Engineer: The target is a putative pre-16S rRNA nuclease from a Poribacteria bacterium: MVMMGLDVGDVRIGVAFTDKLLFAAHPYGVIERGEDEAAIEEISRLAQEKGVSRIVVGIPYTLRGEIGVQGDKVRRFIELLKRRVEVPVIEWDERMTTAAADRLLRALEMPGRKRRRLLDQLSAALILQSYLDMLKNRGELDV

The starting minibinder is: SREAMNEARFQVRVLVSVGIFELEELDPKKPGQRAFLESALARLKGVAYSSDFDEAKKVVDQIVAELKQLQREEAAEAAQ

All structures and binding effects here come from computation, and none has been measured.

Label the binder's E24->A mutant as a predicted gain, loss or neutral for binding.

Analyst: A predicted loss. E24, on the binder's first helix, forms a salt bridge with target R117. Alanine cannot pair with that charge, and the mutant has no reliable placement on the target. The starting design remains the reference.

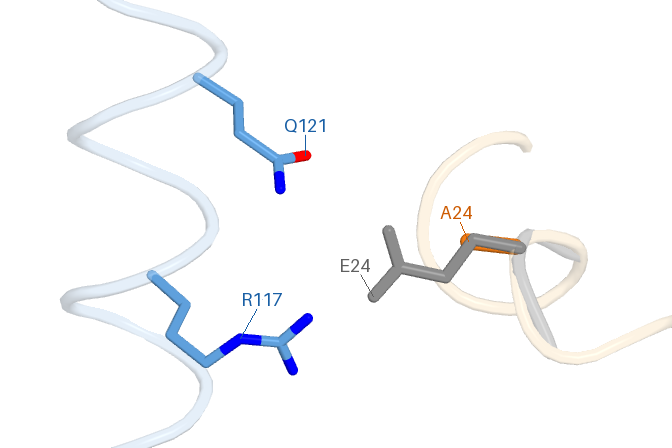
E24->A overlaid on the earlier pose near target R117 and Q121, with the old side chain gray, the new one orange and target residues blue. These views use one predicted model apiece and draw its polar contacts as dashes; the text counts only contacts that most of the models share.

Engineer: Is V14->N an upgrade over the reference?

Analyst: No, it's a large predicted downgrade. Binder V14, on the same helix, rests against target L104 and L105. With asparagine, the binding mode becomes uncertain, probably because a polar amide finds no hydrogen-bond partner among leucine side chains.

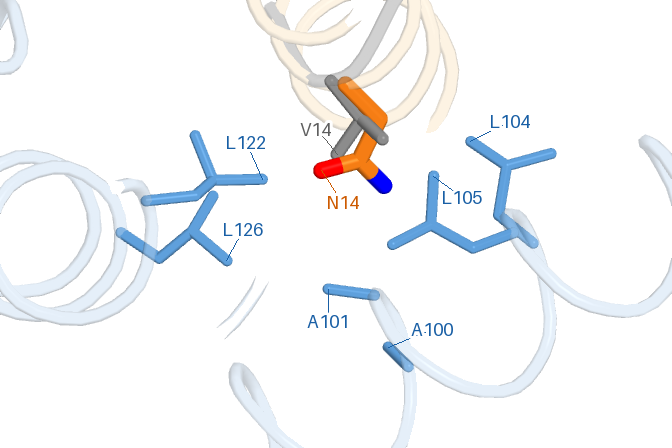
V14->N overlaid on the earlier pose, with target residues including L104 and L105.

Engineer: Say whether R13->M together with A78->E raises binding.

Analyst: It does in the prediction, and this becomes the reference. Binder R13 touches target Q129 and pairs with D133; methionine keeps only the Q129 contact. Position 78, on the binder's third helix, has no lasting contact before or after. Binder N6 also gains contact with target K136, and binder Y49 with target D19. This mutant alone cannot assign credit to either replacement.

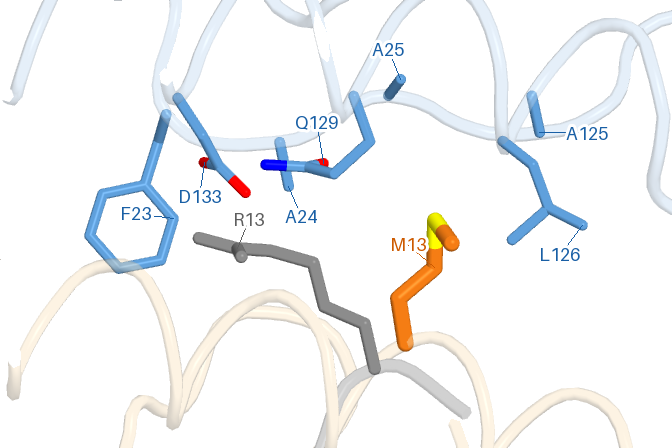
R13->M, with target residues including L126, Q129 and D133.

Engineer: Tell me plainly whether Q11->M helps or harms binding.

Analyst: It harms predicted binding badly. Glutamine and methionine at this first-helix position both lie against target L104, so the contacts don't explain the drop.

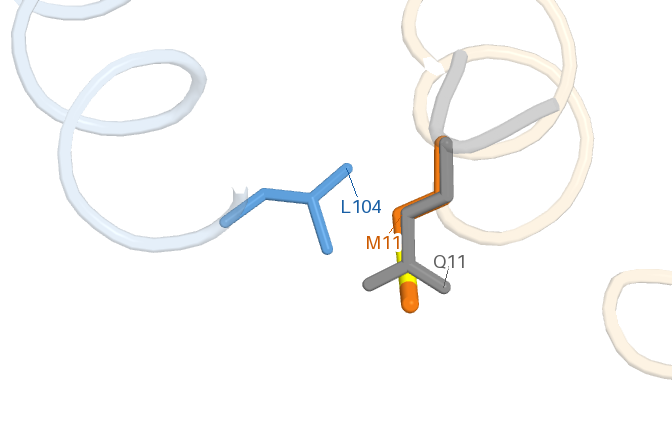
Q11->M beside target L104.

Engineer: State whether M13->R, keeping E78, is favourable or unfavourable.

Analyst: Unfavourable, as modelled. Arginine still touches target Q129 but does not recover the D133 salt bridge. Binder N6 and R9 lose contact with target K136 and F23, respectively. Since only position 13 changes, methionine earns its place, perhaps because an uncharged chain settles better against this target helix.

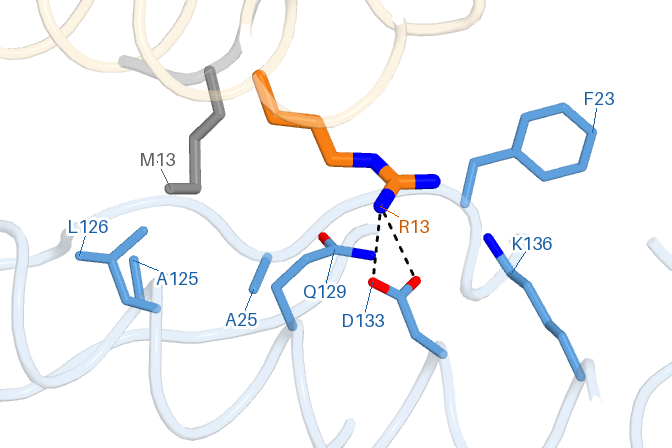
M13->R, with target residues including Q129, D133 and K136.

Engineer: How does V14->I compare with the reference in affinity?

Analyst: Its predicted affinity is a close match. Isoleucine meets target L104 and L105 just as valine does. Given the asparagine result, the site seems to need a nonpolar side chain without rewarding the extra carbon. V14 stays.

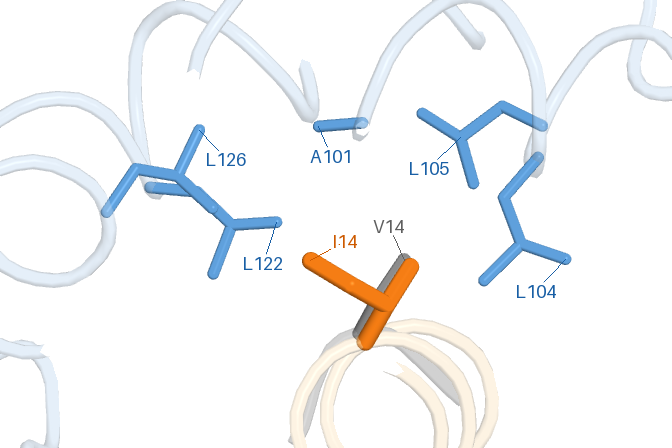
V14->I, with target residues including L104, L105 and L122.

Engineer: Is N6->W a gain, a loss or neutral?

Analyst: A large predicted loss. Binder N6, early in the first helix, hydrogen-bonds to target N137 and touches D133 and K136. Tryptophan leaves no convincing bound arrangement. Its bulky ring probably fits poorly where a small amide serves polar neighbours.

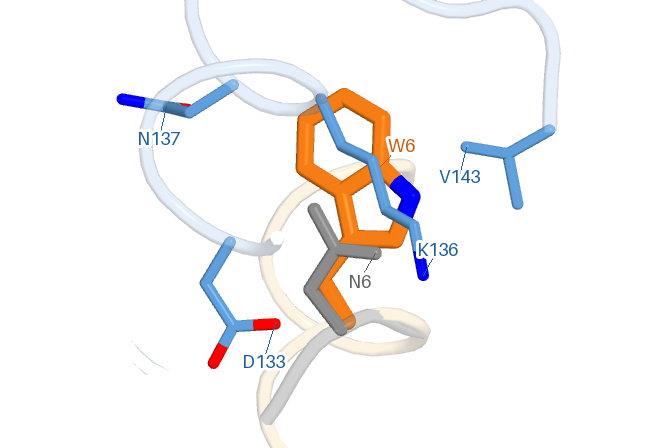
N6->W, with target residues including D133, K136 and N137.

Engineer: Would E24->S be an upgrade?

Analyst: No, the prediction is a steep downgrade, with no dependable placement. In this reference, binder E24 only grazes target R117 and Q121, so direct contacts hardly explain the size of the effect. Alanine and serine both remove a negative charge near R117, which suggests that the charge matters even without a steady salt bridge.

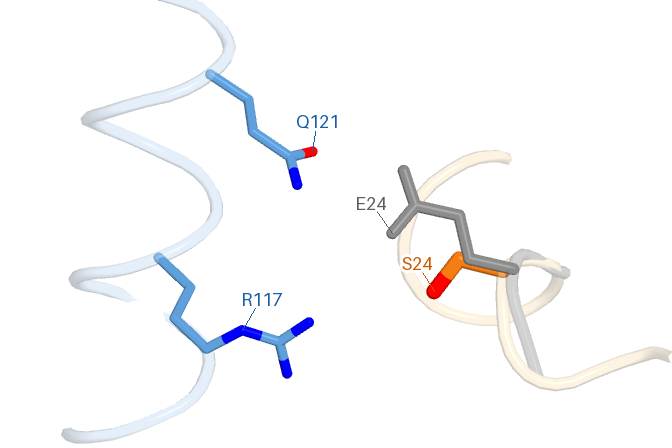
E24->S overlaid on the earlier pose near target R117 and Q121.

Engineer: Does S17->E raise binding?

Analyst: It does, as computed, and the mutant becomes the reference. Serine, on the binder's first helix, touches target L122. Glutamate keeps that contact and extends to P27 on a target strand. No salt bridge appears at this position, so the benefit plausibly comes from reach. Binder N6 also gains a hydrogen bond to the backbone of target D133.

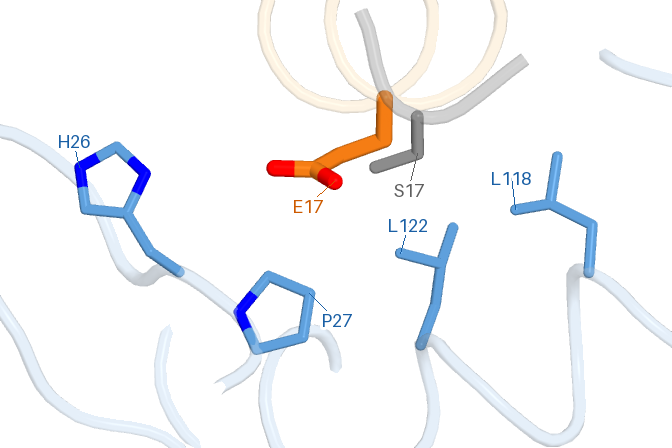
S17->E, with target H26, P27, L118 and L122.

Engineer: Does Q71->Y help or harm?

Analyst: It helps predicted binding and is carried forward. Glutamine, on the binder's third helix, has no consistent partner. Tyrosine lies across target L108, E109, M110 and P111, where a helix runs into a loop, and its broad ring likely covers nonpolar surface there.

The first helix adjusts too. Binder L15 gains target L104, binder V18 gains target L108, and binder E25 pairs with target R117. Meanwhile, binder N6 loses target D133 and binder V14 loses target L105.

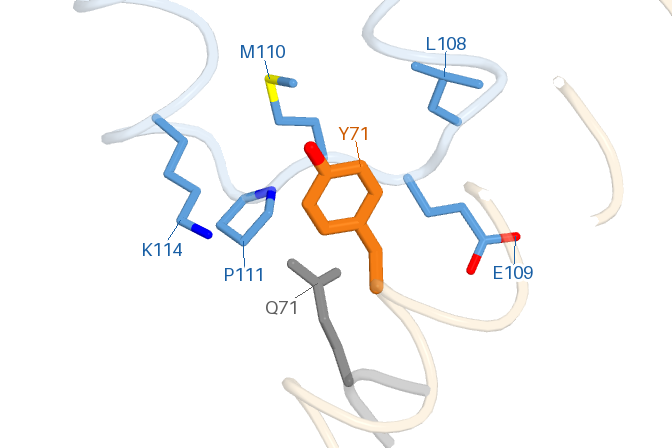
Q71->Y, with the old binder overlaid on the new pose, beside target L108, E109, M110 and P111.

Engineer: Is E25->D combined with Y71->F favourable or unfavourable?

Analyst: Neither; it looks neutral in the prediction. The shorter aspartate gives up the salt bridge to target R117 and only brushes target K114. Phenylalanine retains tyrosine's contacts, and binder F21 gains target M110. The hydroxyl may be dispensable, though the two replacements could offset each other. The reference keeps E25 and Y71.

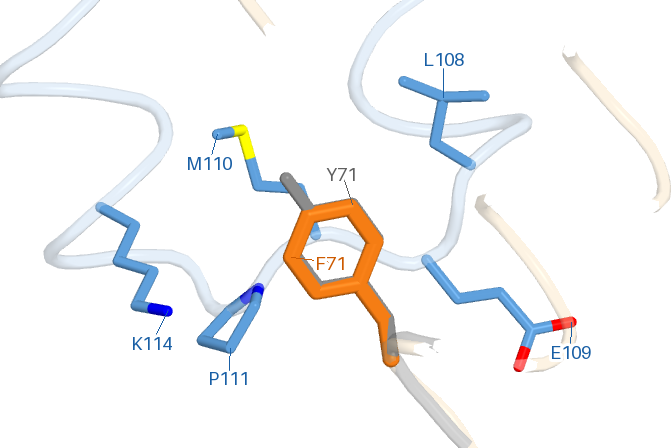
Y71->F, with target residues including L108, M110 and P111.

Engineer: How does Q11->V compare with the reference?

Analyst: Predicted affinity is about level, so Q11 stays. Valine preserves the contact with target L104. Binder R2 gains a hydrogen bond to target K136's backbone, while binder L15, V18 and K68 lose packing against target L104, L118 and E109, respectively. With methionine harmful and valine tolerated, greasiness alone doesn't seem to decide this position.

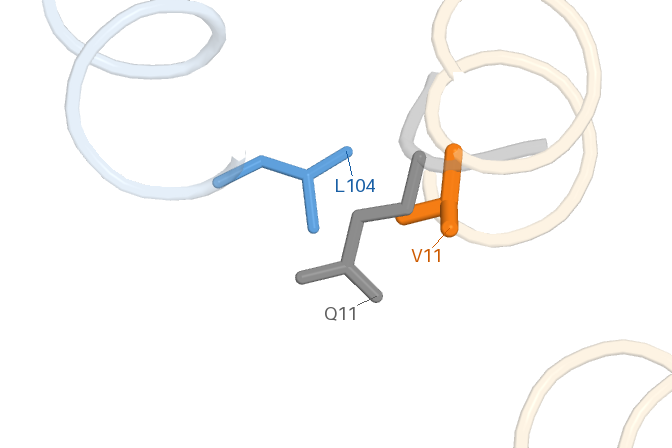
Q11->V beside target L104.

Engineer: Label E17->S as gain, loss or neutral.

Analyst: A predicted loss. Serine holds on to target L122 but no longer reaches P27, and a renewed contact between binder N6 and target K136 doesn't compensate. This supports the value of the longer side chain, now with Y71 present.

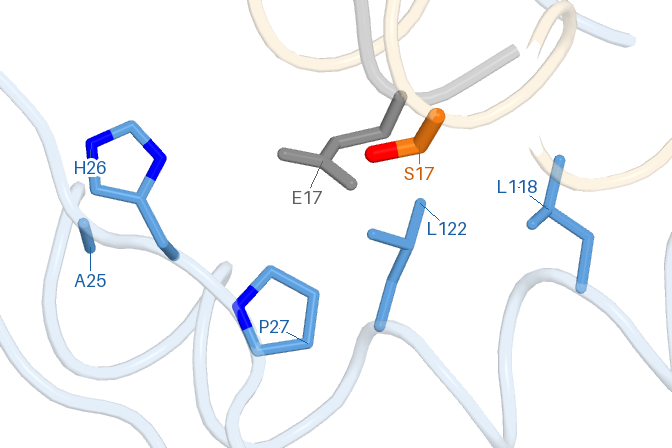
E17->S, with target residues including P27 and L122.

Engineer: Is R2->K with R72->T an upgrade?

Analyst: No, it's a sideways move in the prediction, and neither is kept. Binder R2, near the N-terminus, leans on target N137, whereas lysine only skims K136, N137 and G139. On the binder's third helix, threonine trades R72's packing and salt bridge with target E109 for a hydrogen bond, which may cushion the change.

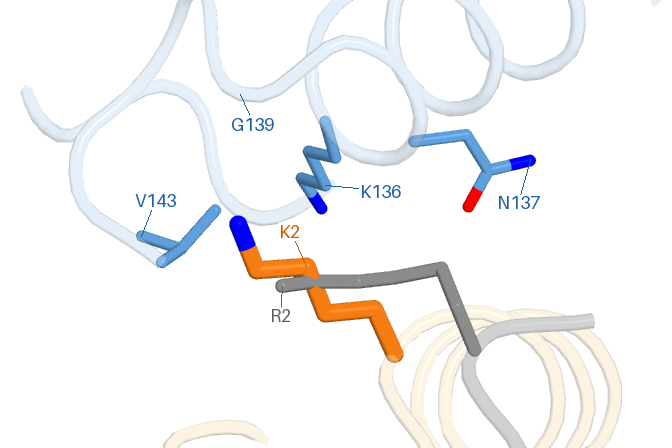
R2->K, with target residues including K136, N137 and G139.

Engineer: Say whether L67->E raises binding.

Analyst: It doesn't; it lowers predicted binding. Leucine, on the binder's third helix, sits against target L108, while glutamate has no stable contact. A charge probably suits that nonpolar spot poorly. Binder L15, V18 and E25 also lose target L104, L108 and R117, respectively. Binder N6 regains target D133 and binder E24 pairs with target R117, but that isn't enough.

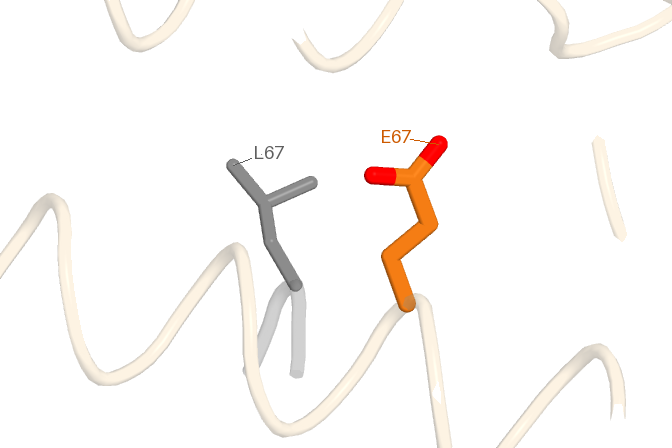
L67->E, with the old binder overlaid on the new pose and no target residue near enough to draw.

Engineer: Does K68->D help or harm?

Analyst: It harms, by the prediction. The neighbouring binder lysine lies along target L108 and E109 and forms a salt bridge with E109. Aspartate loses all of this, likely because it is short and shares E109's charge. Binder L15, V18 and E25 shed the same contacts as with L67->E, despite gains by binder R9, V14 and E24.

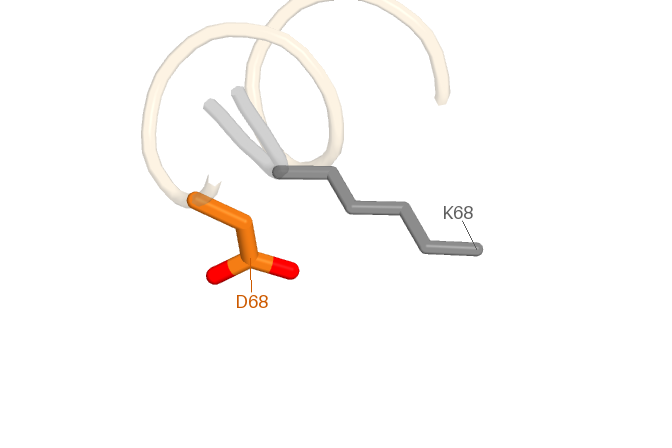
K68->D, with the old binder overlaid on the new pose and no target residue near enough to draw.

Engineer: Which design is best overall?

Analyst: The one carrying R13->M, S17->E, Q71->Y and A78->E. It is predicted to bind far better than the start, with a confidently modelled interface: SREAMNEARFQVMVLVEVGIFELEELDPKKPGQRAFLESALARLKGVAYSSDFDEAKKVVDQIVAELKQLYREEAAEEAQ

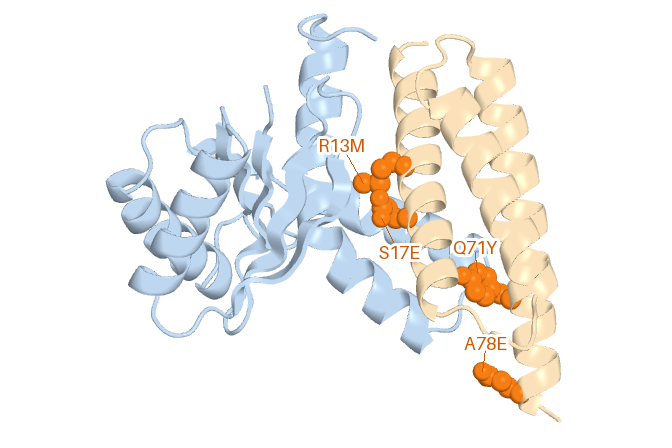
The final complex, with the target pale blue, the binder pale orange and side chains that differ from the start as orange spheres.

Engineer: What does this target want from a binder?

Analyst: The predictions favour a first helix with a largely nonpolar face. Binder F10, V14, L15 and V18 cover the target's L104, L108, L118 and L126 region, with F21 along target K114 to Q121, though of these only V14 is tested. They prefer methionine to arginine at binder position 13, and glutamate's reach toward target P27 at 17.

Around that face, they favour a small amide at binder position 6 for target N137, and acidic residues at 22, 24 and 25 near target K114 and R117. On the binder's third helix, they favour leucine at 67 against target L108, lysine at 68 for target E109, and an aromatic ring at 71 across target L108 to P111.

They argue against asparagine at binder position 14, tryptophan at 6, methionine at 11, small uncharged residues at 24, and acids at 67 or 68.